# An antibody Fv against a Thalassovita methyltransferase

The target is bifunctional 3-demethylubiquinone-9 3-methyltransferase/2-octaprenyl-6-hydroxy phenol methylase from Thalassovita, possibly a single domain of it.

Target sequence: MTATSDHDQLYSKHAPRWHQRLGRLGYTRAYDHLMAQLPPLPDQARVLDIGTGSGAFAASFAKQAPANCQLTLADPNPEMRREAAAQSQDWPQTVQITDAKLGDPLGQYDILLCAHVLEHLEIPPALTWLHQSLTPGGTLVLALSRPHWCTALIRWRWGHRAYRPDQARDHLAAAGFRDIQLIPFPSGPPYRTSHGYIARR

Starting Fv, with heavy (HC) and light (LC) chains each numbered sequentially: VH: EVQLVESGGGLVQPGGSLRLSCAASGFTFSGYGMNWVRQAPGKGLEWVSYIKRKGKVTYYADSVKGRFTISRDNAKNSLYLQMNSLRAEDTAVYYCARLSLGKNYNPVMDHWGQGTLVTVSS VL: DIQLTQSPSSLSASVGDRVTITCQASQDIFKNLNWYQQKPGKAPKLLIYDAKYLQTGVPSRFSGSGSGTDFTFTISSLQPEDIATYYCQQNYNQRSMTFGGGTKVEIK

A model of the two together, with the target as the first chain:
Amino acid sequence: MTATSDHDQLYSKHAPRWHQRLGRLGYTRAYDHLMAQLPPLPDQARVLDIGTGSGAFAASFAKQAPANCQLTLADPNPEMRREAAAQSQDWPQTVQITDAKLGDPLGQYDILLCAHVLEHLEIPPALTWLHQSLTPGGTLVLALSRPHWCTALIRWRWGHRAYRPDQARDHLAAAGFRDIQLIPFPSGPPYRTSHGYIARR
Amino acid sequence: EVQLVESGGGLVQPGGSLRLSCAASGFTFSGYGMNWVRQAPGKGLEWVSYIKRKGKVTYYADSVKGRFTISRDNAKNSLYLQMNSLRAEDTAVYYCARLSLGKNYNPVMDHWGQGTLVTVSS
Amino acid sequence: DIQLTQSPSSLSASVGDRVTITCQASQDIFKNLNWYQQKPGKAPKLLIYDAKYLQTGVPSRFSGSGSGTDFTFTISSLQPEDIATYYCQQNYNQRSMTFGGGTKVEIK
């Protein structure tokens, strides 16, 4: 395929996605709340969203980030990369999209965004990789599932992991993160199923 | 057939101004980002500026920041480069180029115009 | 800014020869490298994008490879119509999409 053909495929696939976005409205507010808690960002910060999915977590970051940040949105799933490309097309920041996954050698970043990726992985090596992928003093912004009756059926049915805040803090500390902040999501479904965390290298 | 036709080049004195245009046809102009790229006589290619498809996001090479302004009119299928405070080193053929998305959706210059010459000389 | 160093700056080869041009980036740019052909008096033409993919209509004798900092462009069997200057270009940093210095290819 050519560059022109890939461009056309992007546009032909946009229409079904707006229905899915309406269903995600509550998580958008939760993500915006989390990003609002970030300390001032360095100018020209290099930012990686590992496991970006549709780009929703990065979108909330981009709303508040300086226009001169450089964003990399990484997901091994080509359907997700297509959604992330559509999401990020008009952002003021530069956006690179890549097929990398957690564990790949991607260099170091000032800010790492990681939403709902760790529930599918062994935590100690994944957090070690995240820690090593930050520049000294860099910031991790993390969203994790929490134990709740809403998540118990999902955990039981699909084997997804969920973490209490004390478990998450212990894992982050063991990997070498400092200044670990719990950022509860606003009330509603995101509050019942997830917590945000901000941590420093 | 994708076509890009530049115009507005000419001779201008240092400190002067010119406005370049690029007329686009054969594709949906509003769906694509655009670049300006220049080439000084006998020299290589130099990226000048990038404008995203809606015209609200722009980037510039350091050598032209503050002096050049890229813009577009999607209703007229036209790309523009306003060049102010021109210097001798701005003398070049100026190309417009359409940006398509590559395999990982990063911008790639897949079609180029034939260029318009700008000469900055006393 | 990301600097791209092309080698050689010029070369002469016979019809049918294999021609190789290299491009070295000053930092890791992954696979974000494109190759353009510019014939004398003409606009550049995209040949290779994302290090290795051929643009539509480009003959299969052209190929590209590499990632990270070291990239290679190859013409497997040089033809008379391939007389041109070839440029590498990175789109990793979209705020400064730099070009290599070019490689002029001539027929002996």

All structures, and all judgments of whether binding rises, falls or holds, are computed rather than measured.

## CDR-H1 and contacts in other loops

The first step changes HC tyrosine 32 to asparagine, removing a ring that rests against the target's His7. With this replacement, binding would probably be about that of the starting design, which remains the incumbent (the best design so far). HC Asn32 finds no lasting contact, the pose shifts, and hydrogen bonds to target His7, Tyr11 and Thr94 disappear. The ring therefore seems dispensable.

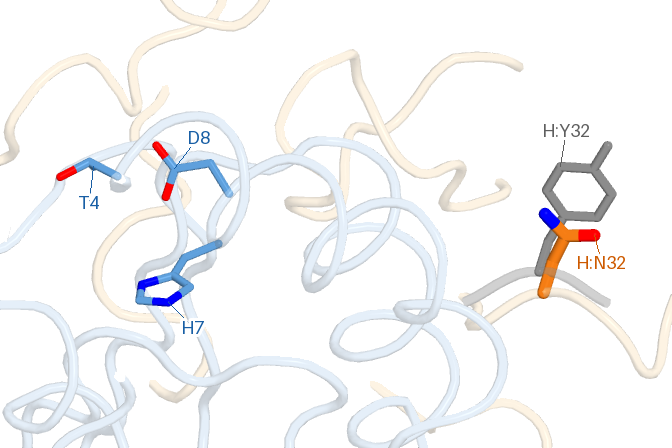
HC tyrosine 32 to asparagine near target Thr4, His7 and Asp8, with the old side chain gray, the new one orange and target residues blue. Throughout, dashed lines are the polar contacts of just the one model drawn; the description keeps to bonds found in a majority of the models.

The next step pairs LC phenylalanine 30 to isoleucine with LC glutamine 94 to tyrosine. The phenylalanine lies against target Leu106, while the glutamine lies on Thr94 and hydrogen-bonds to the Val95 backbone. Computationally, the variant compares unfavorably with the incumbent. Both new residues keep those contacts, and they add target Thr72 and Gln96 respectively. However, the pose moves and the heavy chain loses bonds to His7 and Gln93, so local gains may come at a cost elsewhere.

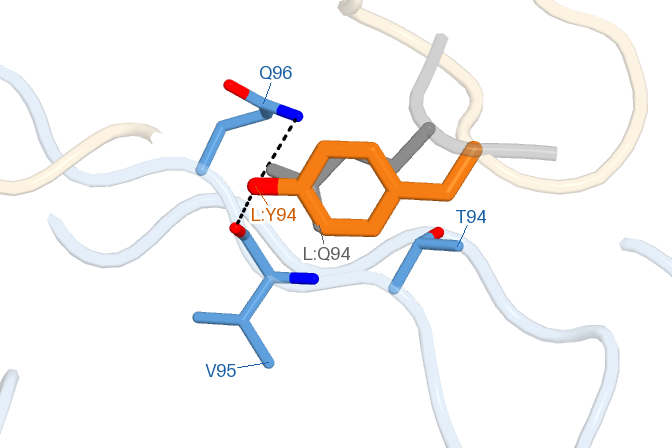
LC glutamine 94 to tyrosine beside target Thr94, Val95 and Gln96.

Three replacements follow together: HC glycine 31 to tyrosine, HC arginine 53 to isoleucine and LC glutamine 94 to leucine. The glycine's backbone bonds to target His7, the arginine contacts Tyr11 and Gln89 and forms a salt bridge with Asp90, and the glutamine bonds to Val95. The combination sharply reduces predicted affinity, and no reliable pose emerges. Trading two polar side chains for hydrocarbons is a plausible cause, though no single replacement can be blamed.

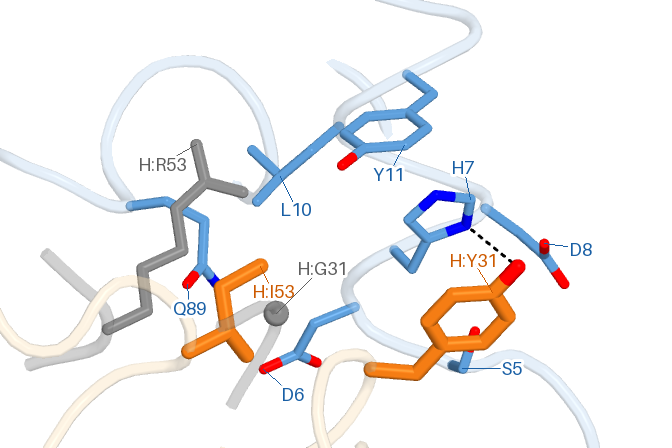
HC arginine 53 to isoleucine and HC glycine 31 to tyrosine, with target His7, Tyr11 and Gln89.

The following step combines HC glycine 31 to aspartate, tyrosine 32 to lysine and leucine 99 to alanine. All three original residues meet target His7, the leucine only faintly. Predicted affinity is far down. None of the new residues holds His7, the aspartate merely brushes Gln89, and the shifted binder loses bonds to Tyr11, Gln93 and Thr94. The new charges apparently find no partners.

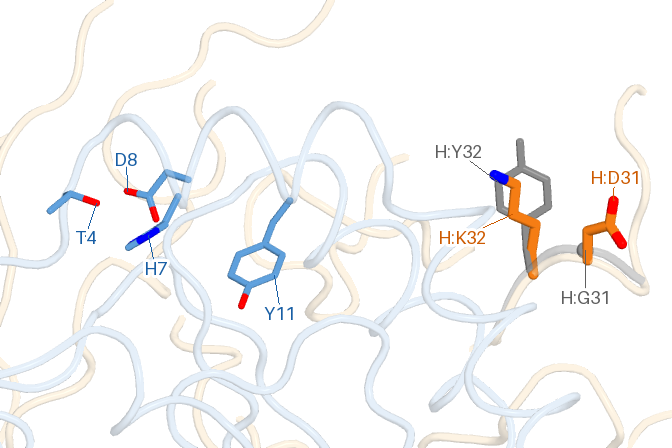
HC glycine 31 to aspartate and HC tyrosine 32 to lysine near target His7, Asp8 and Tyr11.

## CDR-L3 and CDR-H3 along the target's strand

LC arginine 95 to alanine shortens a side chain that bonds to the backbone of target Ala67 and lies against Asn68 and Thr94. Predicted binding improves, and this design becomes the incumbent. The alanine only grazes Thr94, and HC Tyr59 loses its bond to that residue's backbone. The contacts do not explain the gain, although confining a long, flexible, charged side chain may cost more than it returns.

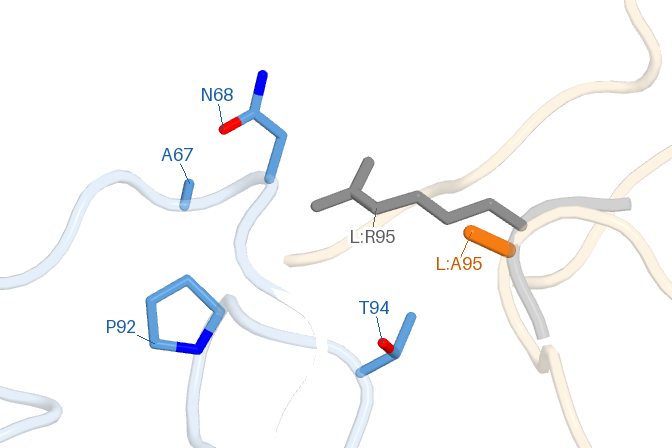
LC arginine 95 to alanine beside target Ala67, Asn68 and Thr94.

HC asparagine 106 to proline alters a residue that rests on target Gln96 and hydrogen-bonds to the Ile97 backbone. Predicted affinity afterward is greatly reduced, and the complex cannot be modelled with confidence. Proline has neither a side-chain amide nor a backbone NH, and it restricts loop shape, so it probably cannot pair with this strand.

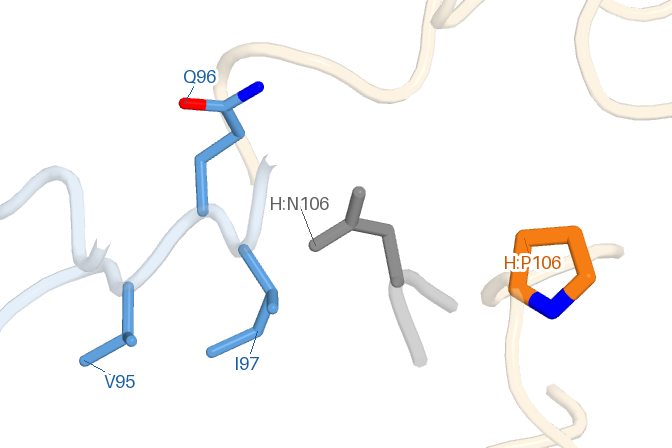
HC asparagine 106 to proline, laid onto the earlier pose beside target Val95, Gln96 and Ile97.

Another step couples HC asparagine 106 to proline with LC alanine 95 to arginine, changing the contact with target Gln96 and Ile97 and the light touch on Thr94. With both, binding would probably be badly compromised. Again there is no trustworthy pose, so restoring the arginine does not offset the proline.

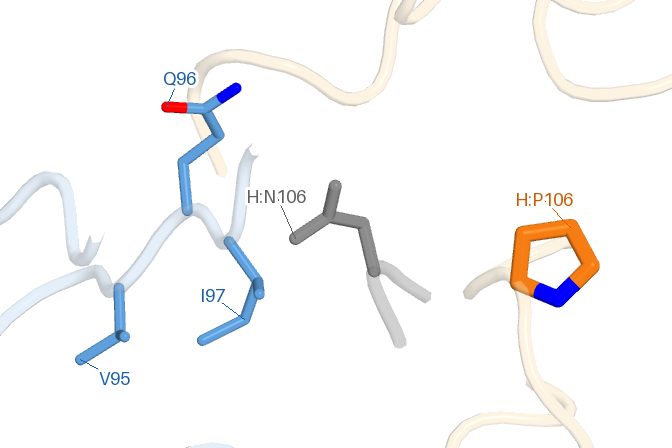
HC asparagine 106 to proline, superposed on the earlier pose near target Val95, Gln96 and Ile97.

Next come HC asparagine 106 to tyrosine, LC glutamine 94 to asparagine and LC alanine 95 to glutamine. The first two original residues bond to the backbone of target Ile97 and Val95, and the alanine skims Thr94. Computationally, this variant binds far less favorably than the incumbent, and its placement is uncertain. Backbone bonds need precise geometry, and a bulkier residue at one site with a shorter one at the other may disturb both.

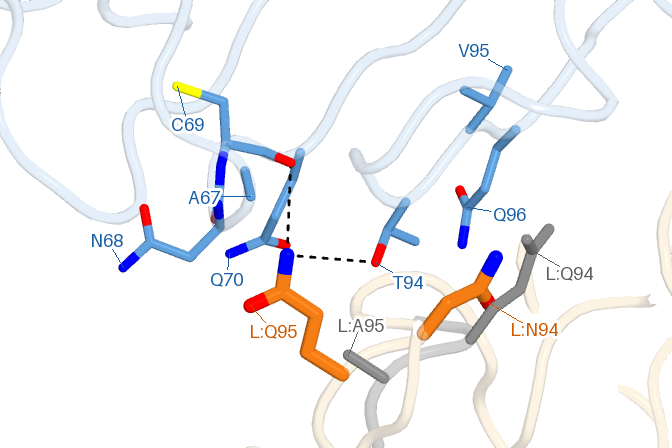
LC glutamine 94 to asparagine and LC alanine 95 to glutamine near target Asn68, Thr94, Val95 and Gln96.

LC asparagine 93 to glycine removes a side chain in faint contact with target Gln70 and Thr94. The replacement reduces predicted affinity. The glycine only brushes Gln96. So little contact changes that added flexibility in CDR-L3 is a plausible explanation.

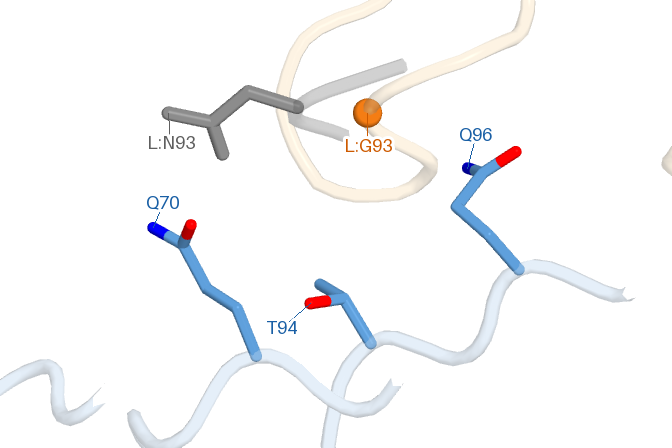
LC asparagine 93 to glycine with target Gln70, Thr94 and Gln96.

## The helical face and the surrounding loops

HC tyrosine 105 to tryptophan enlarges the ring lying across target Arg81, Arg82 and Ala85. Predicted affinity drops steeply. The tryptophan keeps these contacts and reaches Pro78, and LC Lys31 gains a salt bridge to Asp99, but HC Tyr59 loses its bond to Gln93. This hardly accounts for so large a fall, though the bigger ring may fit the helix less well.

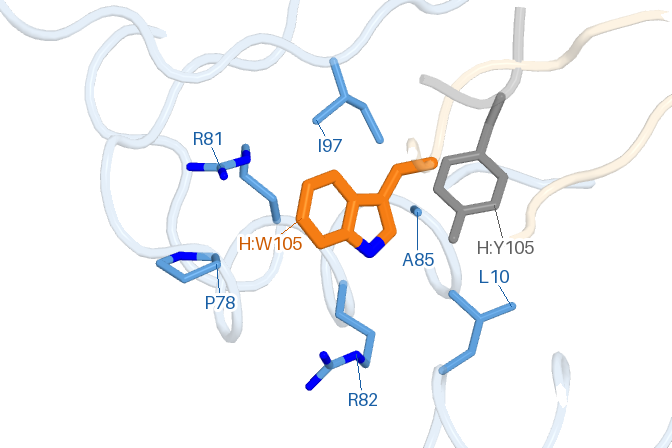
HC tyrosine 105 to tryptophan among target Pro78, Arg81, Arg82 and Ala85.

HC tyrosine 32 to asparagine now returns alongside LC phenylalanine 30 to leucine. In the incumbent, the tyrosine has no stable contact and the phenylalanine touches target Gln96 and Leu106. Predicted binding improves, and both are carried forward. HC Asn32 meets target Ser5 and bonds to Asp6, while LC Leu30 keeps a hydrophobic contact with Leu106. HC Tyr59 loses its Gln93 bond here too, so that loss need not be decisive. The asparagine alone was neutral earlier, but in a different background, so credit cannot be assigned.

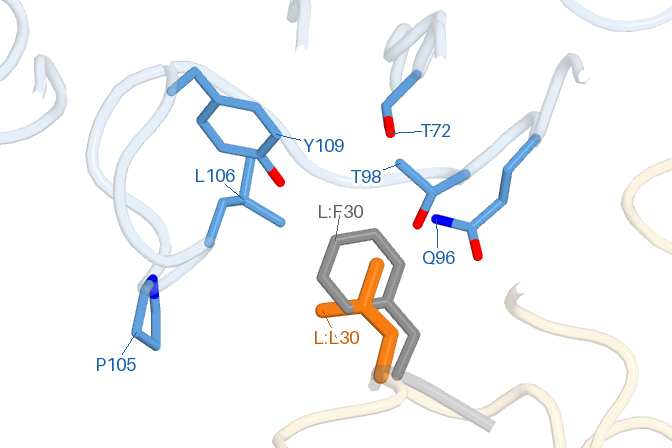
LC phenylalanine 30 to leucine near target Gln96, Thr98 and Leu106.

The next step joins HC glycine 33 to alanine, HC aspartate 110 to valine and LC tyrosine 92 to threonine. The glycine grazes target Asp6, the aspartate has no regular partner, and the tyrosine bonds to Arg46 and rests on Gln96. Predicted affinity is improved, giving a new incumbent with all three. Only the threonine touches the target, faintly at Gln96, while HC Tyr59 regains its Gln93 bond. The benefit may be indirect, through loop shape or less negative charge near the target's acidic residues.

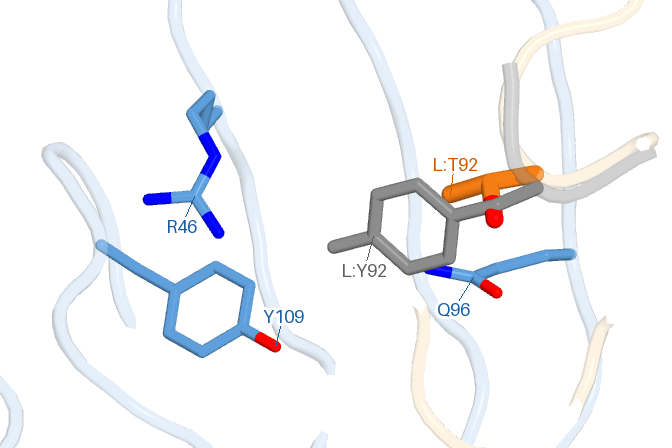
LC tyrosine 92 to threonine with target Arg46, Gln96 and Tyr109.

Within CDR-H3, HC leucine 101 to isoleucine accompanies HC asparagine 104 to glycine. The leucine sits against target Asp6 and Leu10, and the asparagine bonds to Arg81. With these replacements, binding would probably be much weaker. The isoleucine loses hold, the glycine merely brushes Ile97, and in the shifted pose HC Tyr105 leaves Leu10 and Ala85 for Ile97. The original pair may help seat that tyrosine.

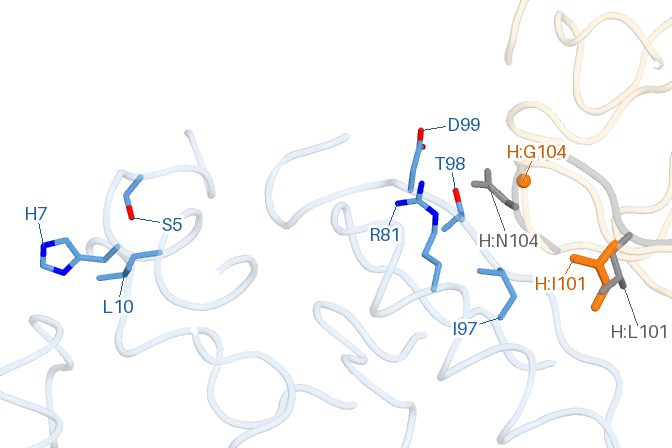
HC leucine 101 to isoleucine and HC asparagine 104 to glycine near target Leu10, Arg81 and Ile97.

## Across the heavy-chain loops

HC glycine 31 to methionine adds a side chain where there is now only slight contact with target His7. Computationally, the variant binds comparably to the incumbent, which stays. The methionine lies on Tyr11 and contacts appear with Ala3, Thr4 and His7, but HC Arg53 loses its bond to Gln89. These changes may roughly cancel.

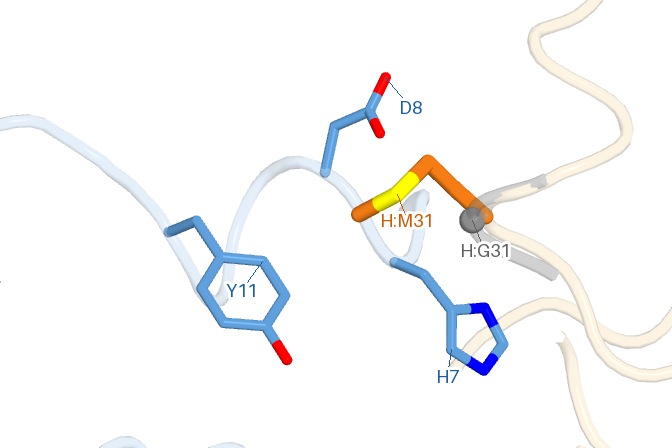
HC glycine 31 to methionine beside target His7, Asp8 and Tyr11.

HC lysine 52 to tyrosine is then tried with HC tyrosine 105 to tryptophan. The lysine bonds to the backbone of target Trp91 and Gln93, and the tyrosine covers Leu10, Arg81, Arg82 and Ala85. The pair greatly reduces predicted affinity and yields no dependable pose. Tryptophan alone was already costly, so the lysine's contribution cannot be separated.

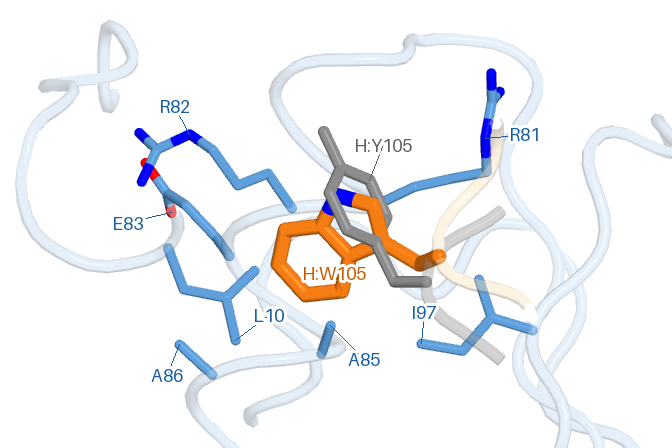
HC tyrosine 105 to tryptophan, laid onto the earlier pose near target Leu10, Arg81, Arg82 and Ala85.

Another pair is HC arginine 53 to phenylalanine and LC leucine 30 to proline. The arginine bonds to target Gln89 and forms a salt bridge with Asp90, while the leucine rests on Thr98 and Leu106. Predicted affinity is far lower. The phenylalanine still touches Gln89 but makes neither polar interaction, and the proline only skims Gln96. Either loss could contribute.

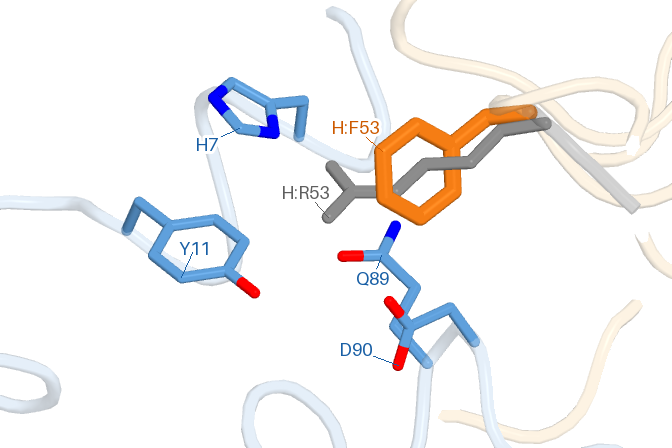
HC arginine 53 to phenylalanine near target Tyr11, Gln89 and Asp90.

HC leucine 99 to histidine comes with HC asparagine 106 to proline. The leucine has no persistent contact, and the asparagine holds target Gln96 and Ile97. Predicted binding worsens greatly. Neither new residue engages the target, and the binder shifts, gaining light-chain contacts but losing CDR-H2 contacts at Gln89, Pro92 and Gln93. Given its effect alone, the proline is the likelier cause.

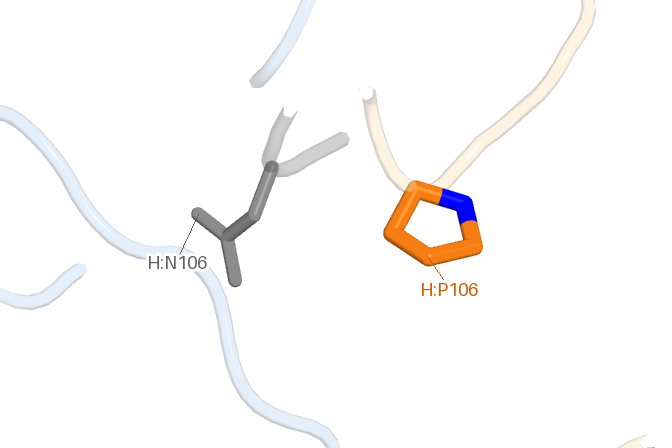
HC asparagine 106 to proline, with the old binder laid onto the new pose and no target residue close enough to draw.

## What this target wants from a binder

The best design carries HC Asn32, Ala33 and Val110 with LC Leu30, Thr92 and Ala95. It is predicted to bind far better than the start, with a confidently modelled interface.

Its sequence: VH: EVQLVESGGGLVQPGGSLRLSCAASGFTFSGNAMNWVRQAPGKGLEWVSYIKRKGKVTYYADSVKGRFTISRDNAKNSLYLQMNSLRAEDTAVYYCARLSLGKNYNPVMVHWGQGTLVTVSS VL: DIQLTQSPSSLSASVGDRVTITCQASQDILKNLNWYQQKPGKAPKLLIYDAKYLQTGVPSRFSGSGSGTDFTFTISSLQPEDIATYYCQQNTNQASMTFGGGTKVEIK

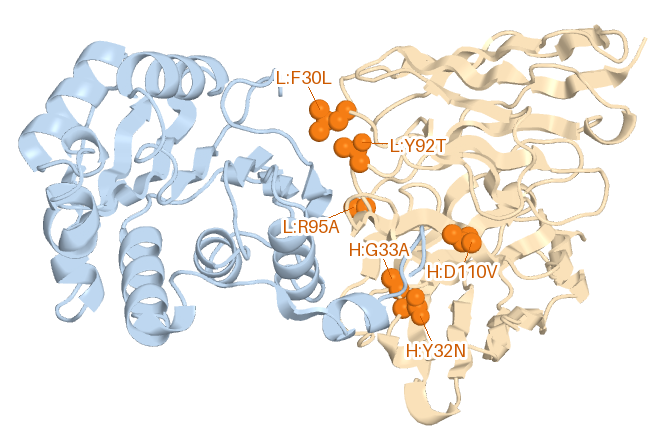
The final complex, with the target pale blue, the binder pale orange and side chains that differ from the start as orange spheres.

The predictions favor hydrogen-bonding partners for the target's exposed backbone: HC Asn106 at Ile97, LC Gln94 at Val95, and HC Lys52 and Tyr59 along Trp91 to Gln93. Target Asp90 is matched by positive charges at HC Arg53 and Lys54. On the helices, the models favor tyrosine at HC 105, flanked by HC Leu101 on target Leu10 and HC Asn104 bonding to Arg81. Of these positions, only HC 105 and 106 are tested singly, so the others are less certain.

At the edges, the favored design has modest side chains, including alanine at LC 95 and an aliphatic LC Leu30 against target Leu106. The predictions argue against proline at HC 106, tryptophan at HC 105, glycine at LC 93 and, more tentatively, hydrophobic residues at HC 53. Added contacts alone are a poor guide to predicted binding on this surface.